# Fitting a minibinder to a Pirellulaceae oxidoreductase

This site mixes greasy side chains, which favor burial, with charged and polar groups, which need partners when water is displaced. A binder must satisfy both on one surface. The target is an oxidoreductase from Pirellulaceae, possibly a single domain of it, and the binder has 88 residues.

Target sequence: MNSLQLRSATRERNRCSYWDYYVDDRRLADVLDVGDFIPPIGWLGSVTELHFLSMLLRAADGDLSGNRAPLFVCAECADYGCGVLSCNIDRTYEGIVWRDFGMQTDYDDELIVDDRYRDRIYTFDPTEYYRTFSGHYDLAKSGG

Starting binder: QLDASRRNVYSRIEFSPDEWEQVEPIRRELAEELLERVREASPGESPDPVLAVRTIGGRPIDVVAMKIGDGLYFIVNEIPDPDDRELQ

This is the structural model for those sequences.
Amino acid sequence: MNSLQLRSATRERNRCSYWDYYVDDRRLADVLDVGDFIPPIGWLGSVTELHFLSMLLRAADGDLSGNRAPLFVCAECADYGCGVLSCNIDRTYEGIVWRDFGMQTDYDDELIVDDRYRDRIYTFDPTEYYRTFSGHYDLAKSGG
Amino acid sequence: QLDASRRNVYSRIEFSPDEWEQVEPIRRELAEELLERVREASPGESPDPVLAVRTIGGRPIDVVAMKIGDGLYFIVNEIPDPDDRELQ
């Protein structure tokens, strides 16, 4: 089982405070080398953020081709046209799985898979997974 | 049937209406347990989700109840057979 946490972060370039994914105590953005893209958590206003969290929790269908969930979005606007790192989020016998990471946009069905994340799979305990994102929304709402 | 109110139910499972009616008492049971956790939680603390595994229509599923903001959310997931997971 992999561990999952959200930790507070600040993007210095535009002073955006957001919540970042840590998997096994490592910053996921560094592990996947996603550049200047950030998680869509803590900076987008309550209605928009709830929509993103709902996709991460599988409480809503994914917005992207292949029913994929956005993990990292453009730090300026969160517009999928600027690019988005997405993945499949599945309930399996072992737990909640993040897999099949790729870059895509909302204007075609192309999925770009880099060697950095081609074979990465993370499996989370379901209760820990749901707790991480559901409990976190209350904190982000108080900040937004 | 799916509830589009503040008590949202989400599932990718294609159940019949009768099978969905079998889910309702499970959802209620988990909601009651979740509300108990809300009563026991310290102010400002989010309660842990409640998860139950059941079989409906011959399929193992989980039902998850969780509080997000002021809303209650319920997710119903199929738990695939391990052998089917390996066929892809």
């Amino acid at each position: 089982m992999n561990s999952l946490q959200l930790r507070s972060a600040t993007r210095e370039r535009n002073r955006c405070s957001y919540w970042d994914y840590y998997v096994d105590d490592r910053r996921l953005a560094d592990v996947l080398d996603v550049g200047d893209f950030i998680p869509p958590i803590g900076w987008l206003g309550s209605v928009t953020e709830l929509h993103f969290l709902s996709m991460l929790l599988r409480a809503a269908d994914g917005d992207l081709s292949g029913n994929r969930a956005p993990l990292f979005v453009c730090a300026e606007c969160a517009d999928y046209g600027c690019g988005v790192l997405s993945c499949n989020i599945d309930r399996t016998y072992e737990g909640i799985v993040w897999r099949d990471f790729g870059m895509q946009t909302d204007y075609d069905d192309e999925l770009i898979v880099d060697d950095r994340y081609r074979d990465r799979i993370y499996t989370f305990d379901p209760t820990e997974y749901y707790r991480t994102f559901s409990g976190h929304y209350d904190l982000a709402k108080s900040g937004g | 049937q799916l509830d589009a109110s503040r008590r949202n139910v989400y599932s990718r499972i294609e159940f019949s209406p009768d099978e969905w009616e079998q889910v309702e008492p499970i959802r209620r049971e988990l909601a009651e347990e979740l509300l108990e956790r809300v009563r026991e939680a310290s102010p400002g603390e989010s309660p842990d989700p409640v998860l139950a595994v059941r079989t409906i229509g011959g399929r193992p599923i989980d039902v998850v109840a969780m509080k997000i903001g002021d809303g209650l959310y319920f997710i119903v997931n199929e738990i695939p057979d391990p052998d089917d997971r390996e066929l892809q």

All structures and binding outcomes here are computed predictions, with no laboratory measurement behind them. Each design is compared with the parent sequence, the best found up to that point. Residues belong to the binder unless marked as the target's.

## Design 1: I68->V

Is I68->V bad news for binding?

Prediction: No, it is neutral, and the parent sequence stays. On the second strand, I68 lies against target L50, L57 and Y137. The smaller valine leaves both leucines but keeps Y137 and touches target K141, apparently an even trade.

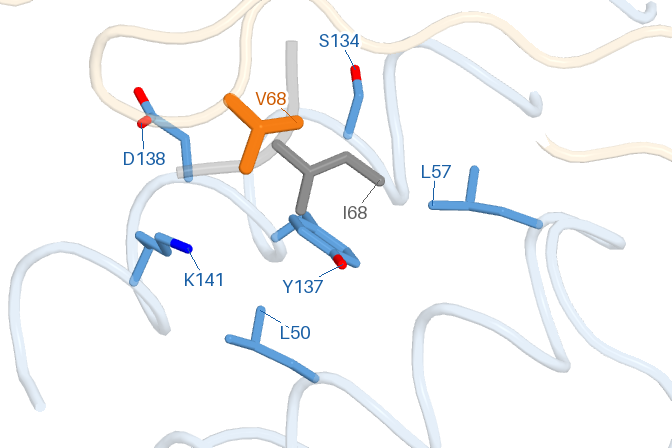
I68->V near target L50, L57, Y137 and K141, with the old side chain gray, the new one orange and target residues blue. In every panel, a dashed line is a polar contact in that particular model; the discussion ignores those that don't recur across predictions.

## Design 2: Y10->L, R12->Q, D62->R

Would Y10->L, R12->Q and D62->R disrupt binding?

Prediction: Yes, severely, and they are discarded. In the parent sequence, loop residue Y10 covers target residues 58 to 61, R12 sits near target R58, and strand residue D62 forms a salt bridge with target R91. The variant cannot be placed reliably, so its contacts are unknown. Arginine at 62 could repel target R91, but no substitution is tested alone.

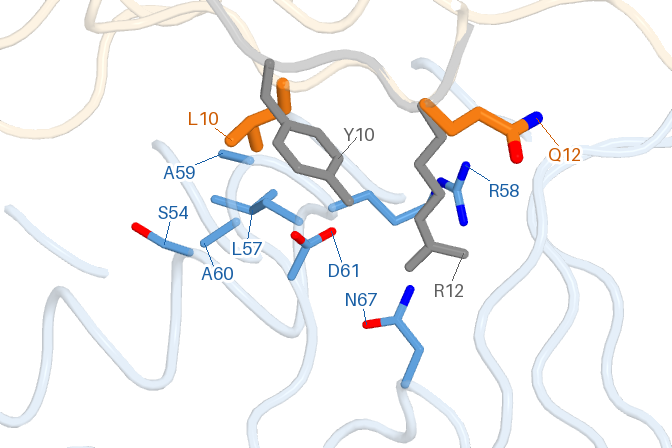
Y10->L and R12->Q near target R58, A59, A60 and D61, with the variant overlaid on the earlier pose.

## Design 3: D62->E

Following D62->E, how does the binder compare with the parent sequence?

Prediction: It binds better and becomes the parent sequence. Glutamate keeps the salt bridge to target R91, adds a hydrogen bond to target Y130 and rests against both. Its extra methylene probably lets one carboxylate serve two partners. The gain comes even though Y10 loses contact with target R58 and D61.

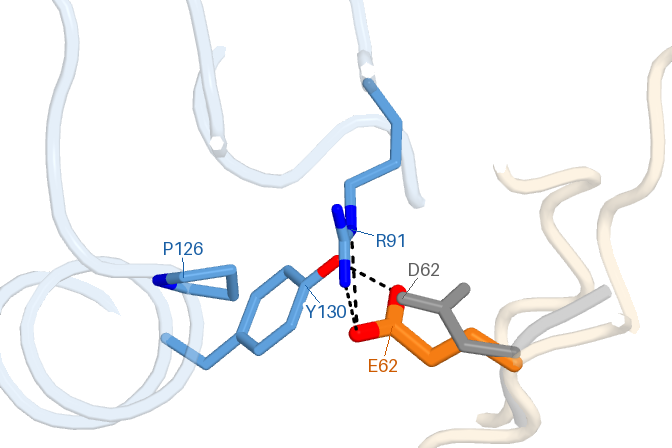
D62->E beside target R91 and Y130.

## Design 4: R12->Q, K67->P, P80->L

If you tried R12->Q, K67->P and P80->L, what would you anticipate for binding?

Prediction: Essentially no change, so none is kept. Q12 replaces a like-charge approach to target R58 with a hydrogen bond. Strand position 67 only grazes target S134 either way. In a loop, P80 touches target T92, whereas L80 touches target D90 and pairs its backbone with target R91 and Y93. Meanwhile N77 loses its hydrogen bond to target R58, so gains and losses may cancel.

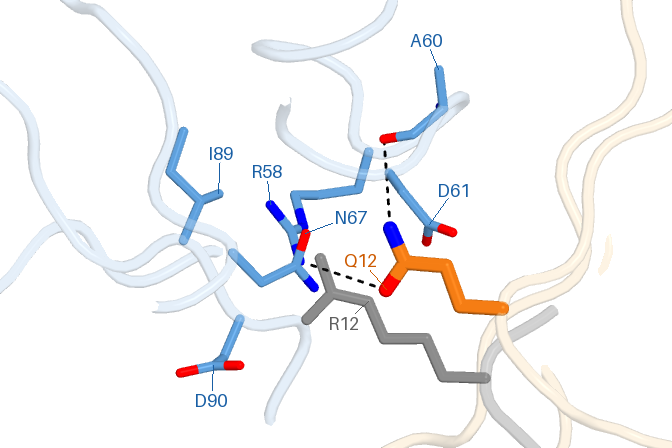
R12->Q near target R58, A60 and D61.

## Design 5: N77->L

Could N77->L give the binder a tighter hold?

Prediction: No, a looser one, and asparagine stays. From the third strand, N77 hydrogen-bonds to target R58 and Y130 while leaning on target R91. Leucine keeps only the R91 contact. It is similar in size but has no amide, so it probably leaves those polar groups short of a partner.

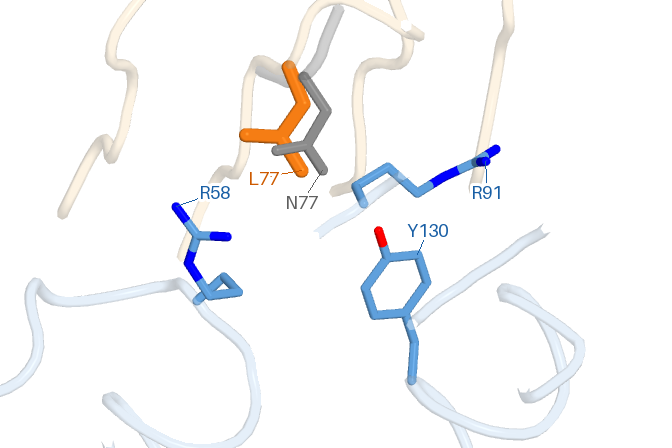
N77->L among target R58, R91 and Y130.

## Design 6: L51->F

What does L51->F do to affinity?

Prediction: It reduces affinity sharply and is dropped. L51, on the first strand, nestles against target T127 and Y130, while phenylalanine here touches only T127. Both side chains are hydrophobic, which suggests that the larger, rigid ring is the wrong shape for this space.

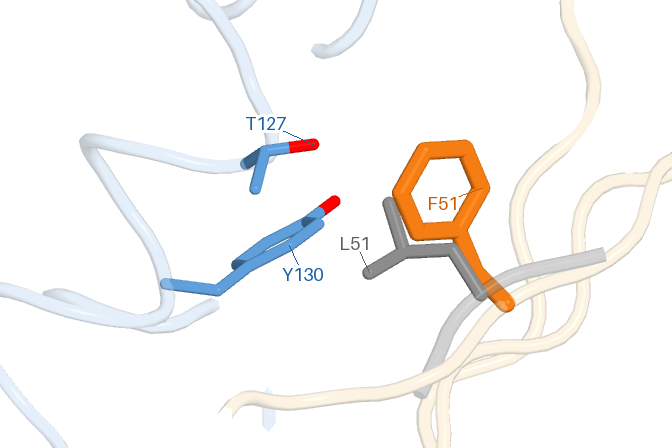
L51->F beside target T127 and Y130.

## Design 7: Y10->H, I79->L, P80->L

Are Y10->H, I79->L and P80->L bad news for binding?

Prediction: No, binding rises, and all three enter the parent sequence. Y10 touches only target A59, whereas H10 also reaches target A60 and hydrogen-bonds to target D61. Loop position 79 keeps its contacts with target R91 and Y93. L80 trades proline's contact with target T92 for backbone hydrogen bonds to those same two residues, plausibly helped by an amide hydrogen that proline lacks. That pairing also appears in design 4 without a net gain, so no single substitution earns the credit.

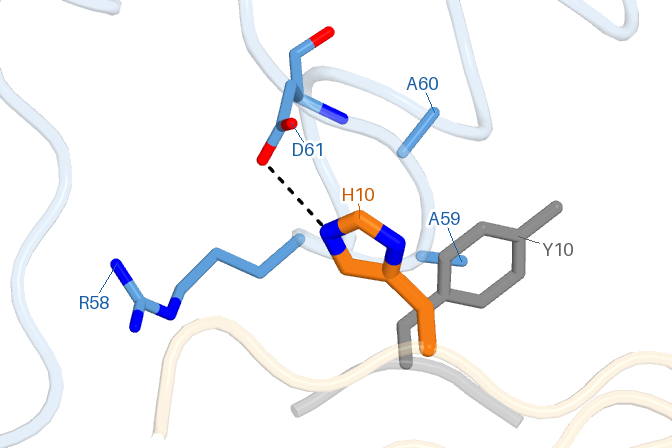
Y10->H beside target A59, A60 and D61.

## Design 8: P49->Y

Would P49->Y disrupt binding?

Prediction: Yes, badly, and proline stays. In its loop, P49 sits against target Y130 and R131. Tyrosine keeps Y130 and hydrogen-bonds to target T127, but gives up R131, and H10 loses several contacts elsewhere. The compact proline may both fit the helix surface and stiffen the loop, benefits that a new hydrogen bond does not seem to replace.

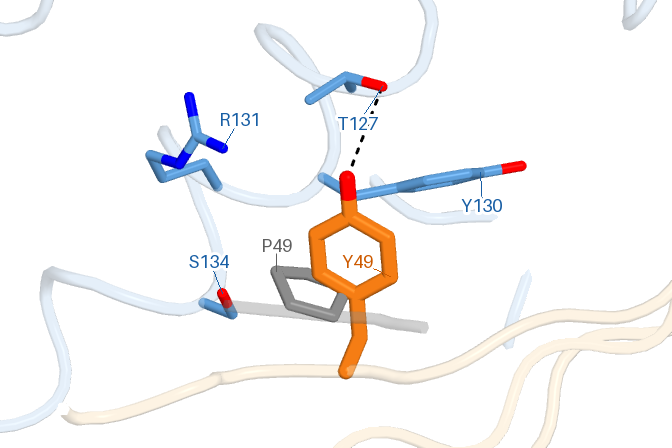
P49->Y near target T127, Y130 and R131.

## Design 9: G71->E, Y73->M, E86->R

Following G71->E, Y73->M and E86->R, how does the binder compare with the parent sequence?

Prediction: It binds better, and all three are carried forward. On the third strand, E71 forms a salt bridge with target K141 where glycine has no lasting contact. M73 gives up tyrosine's contact with target L50 and only brushes target A59 and Y137. Loop position 86 loses a faint contact with target R99. Elsewhere, R12 gains contacts with target A60, D61 and N67 as H10 retreats. The new charge pair is a plausible contributor, but it is not isolated.

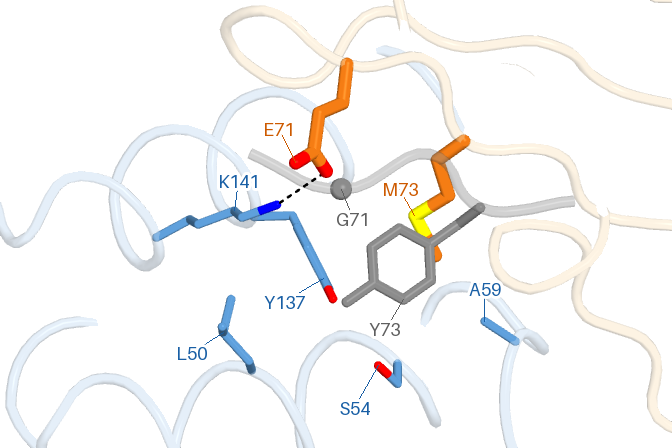
Y73->M and G71->E near target L50, A59, Y137 and K141.

## Design 10: L51->F, I68->V, N77->L

If you tried L51->F, I68->V and N77->L together, what would you anticipate for binding?

Prediction: A steep decline, leaving the parent sequence unchanged. F51 keeps target T127 and Y130 this time and adds target P126. V68 keeps target Y137 but loses target S134 and D138. L77 touches target R58, R91 and Y130 without asparagine's hydrogen bonds. Two of these substitutions are unfavorable alone, and merely touching the same residues does not appear to rescue them.

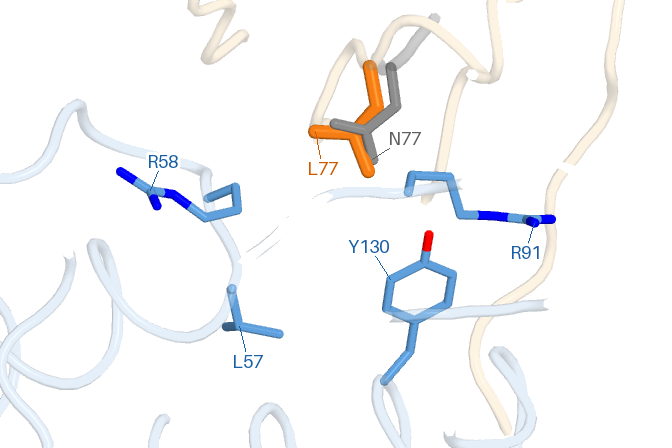
N77->L near target L57, R58, R91 and Y130.

## Design 11: L30->A

Could L30->A give the binder a tighter hold?

Prediction: No, the hold stays similar, and leucine is retained. Position 30 lies in the binder's first helix, and neither side chain makes a lasting target contact, which probably explains the indifference.

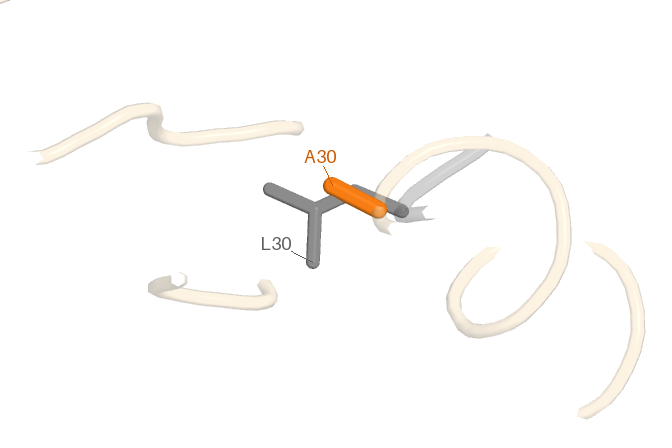
L30->A, with no target residue close enough to draw.

## Design 12: R12->Q, L51->F, N77->L

What do R12->Q, L51->F and N77->L do to affinity?

Prediction: They reduce it greatly and are set aside. Q12 hydrogen-bonds to target R58 and the A60 backbone, but lacks arginine's salt bridge to target D61 and hydrogen bonds to target N67. L77 again forfeits both of asparagine's hydrogen bonds, and the E71 salt bridge disappears. F51 touches the same residues as leucine, so the contacts alone do not explain why every design carrying it fares so poorly.

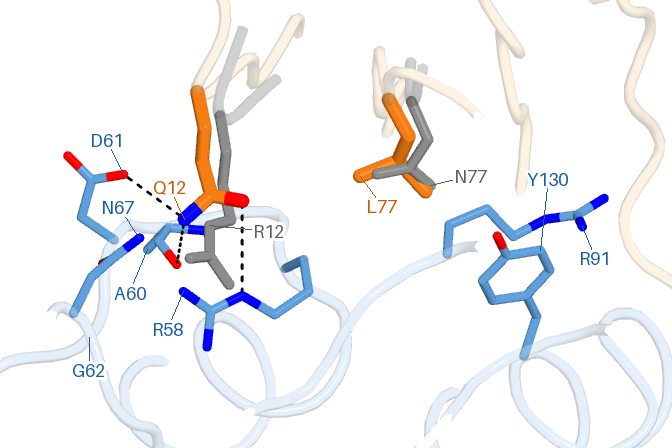
R12->Q and N77->L near target R58, D61, N67, R91 and Y130.

## Design 13: L87->F

Is L87->F bad news for binding?

Prediction: No, it is neutral, and the parent sequence stands. Near the binder's end, L87 touches target D90, while phenylalanine finds no stable partner. P82 also loses a backbone hydrogen bond to target R99. These peripheral contacts seem to contribute little.

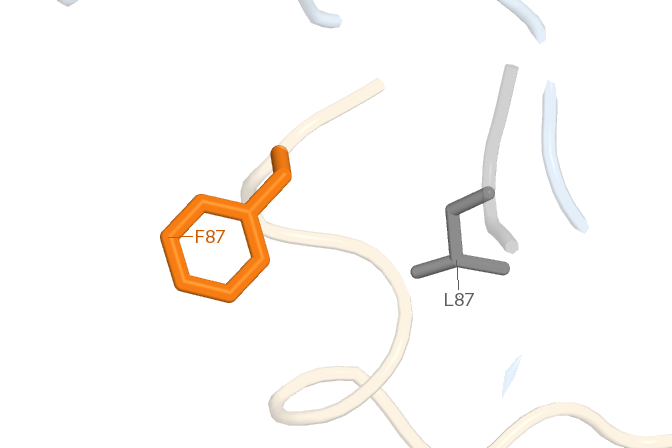
L87->F, with the old binder overlaid on the new pose and no target residue close enough to draw.

## Design 14: R12->Q, A41->L, N77->L

Would R12->Q, A41->L and N77->L disrupt binding?

Prediction: Yes, binding weakens, and none is kept. Q12 hydrogen-bonds to target A60 and D61, but loses the salt bridge and the bonds to target N67. Loop position 41 has no lasting contact either way. L77 retains only target R91, and E71 parts from target K141. Since N77->L is unfavorable alone in design 5, it could account for the decline.

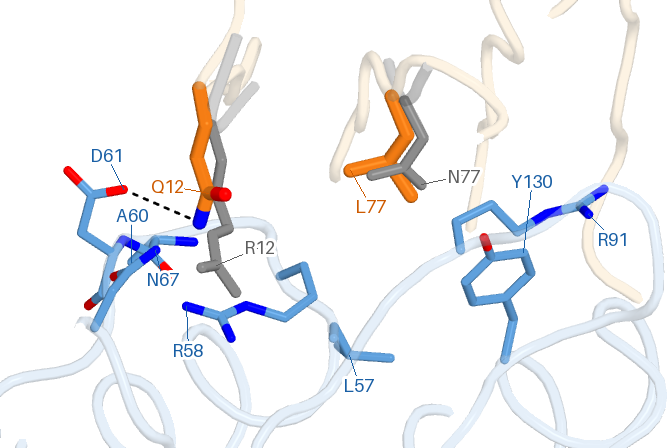
R12->Q and N77->L near target R58, A60, D61, R91 and Y130.

## Design 15: N77->L

Following N77->L alone, how does the binder compare with the present parent sequence?

Prediction: It binds worse, so asparagine remains. The hydrogen bonds to target R58 and Y130 vanish, leaving only the contact with target R91, and the binder shifts. S46 and K67 engage target D138, while R12 loses a hydrogen bond to target N67 and E71 loses its salt bridge. N77 may therefore help position the whole binder.

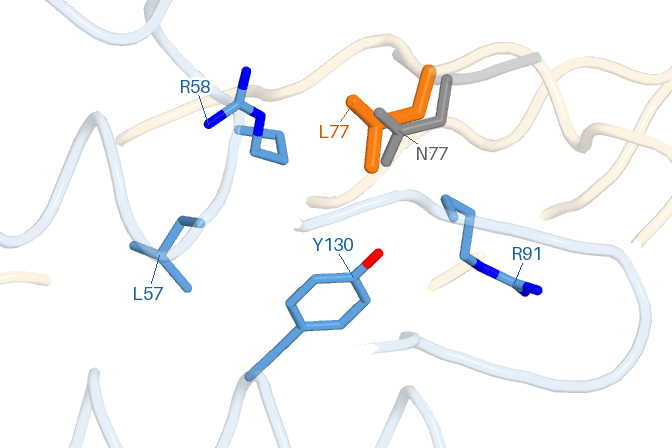
N77->L beside target L57, R58, R91 and Y130.

## Design 16: E78->K

If you tried E78->K, what would you anticipate for binding?

Prediction: Essentially no change, and glutamate stays. Although it neighbors N77 on the third strand, position 78 only skims target R91 with either side chain. The charge reversal is probably tolerated because the contact is so marginal.

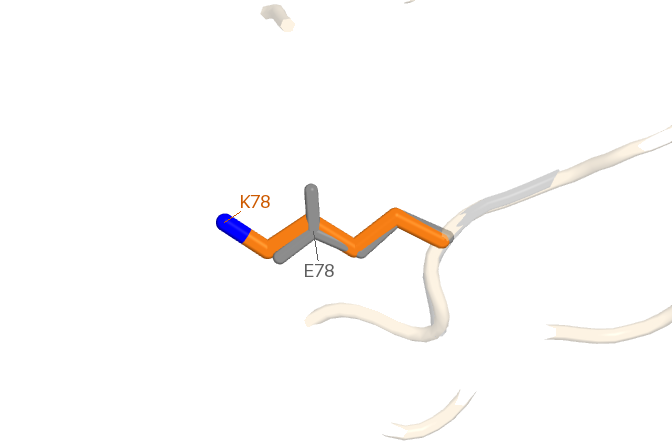
E78->K, with no target residue close enough to draw.

## Design 17: D48->E, M73->L, L87->F

Could D48->E, M73->L and L87->F give the binder a tighter hold?

Prediction: No, a looser one, and they are dropped. Loop residue E48 keeps the salt bridge to target R131 but loses aspartate's contact with target T127. L73 settles against target A59, F87 leaves target D90, and R12 loses contacts with target A60, D61 and N67. L87->F is neutral alone, so suspicion falls on the other two without separating them.

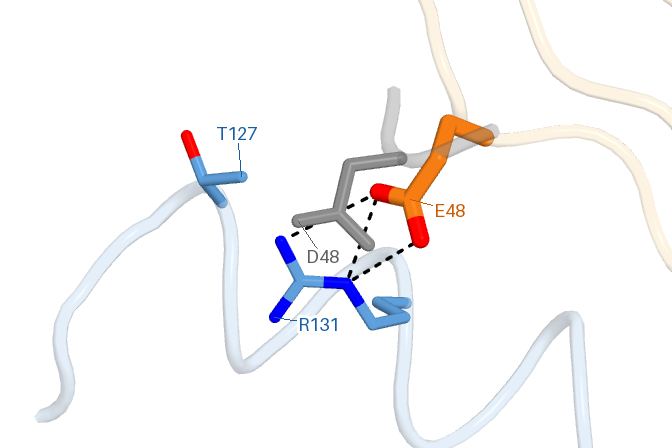
D48->E beside target T127 and R131.

## What this target wants

Design 9 is the best overall, with a confidently modelled interface and far better predicted binding than the start. It carries Y10->H, D62->E, G71->E, Y73->M, I79->L, P80->L and E86->R.

Final binder: QLDASRRNVHSRIEFSPDEWEQVEPIRRELAEELLERVREASPGESPDPVLAVRTIGGRPIEVVAMKIGDELMFIVNELLDPDDRRLQ

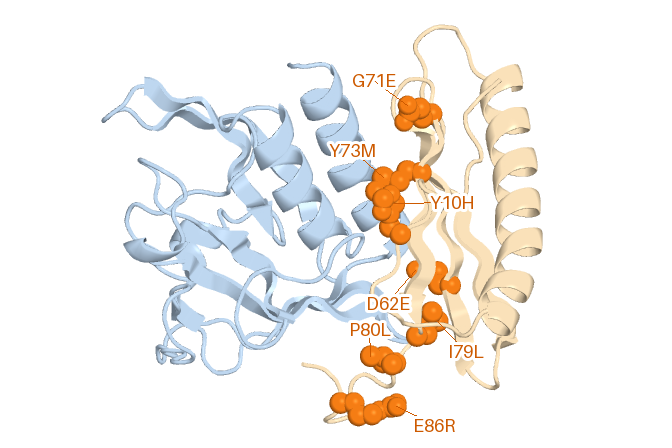
The final complex, with the target pale blue, the binder pale orange and side chains that differ from the start as orange spheres.

The predictions favor a mixed surface around target Y130. Compact P49, L51 and V64 provide nonpolar packing against it. E62 has the reach and charge to link it with target R91, and the amide of N77 links it with target R58. Single substitutions support the choices at 49, 51, 62 and 77.

Around that center, the favored design sets acids at 48 and 71 against target R131 and K141, and R12 against target D61 and N67. Hydrophobic M66, I68, I75 and L79 extend the packing, and a non-proline residue at 80 pairs with the backbone of target R91 and Y93. The individual worth of these contacts is less certain.

The predictions disfavor the aromatic rings tried at 49 and 51, leucine in place of the hydrogen-bonding N77 and, more tentatively, a positive charge at 62. The single changes tried at 30, 68, 78 and 87 make little predicted difference.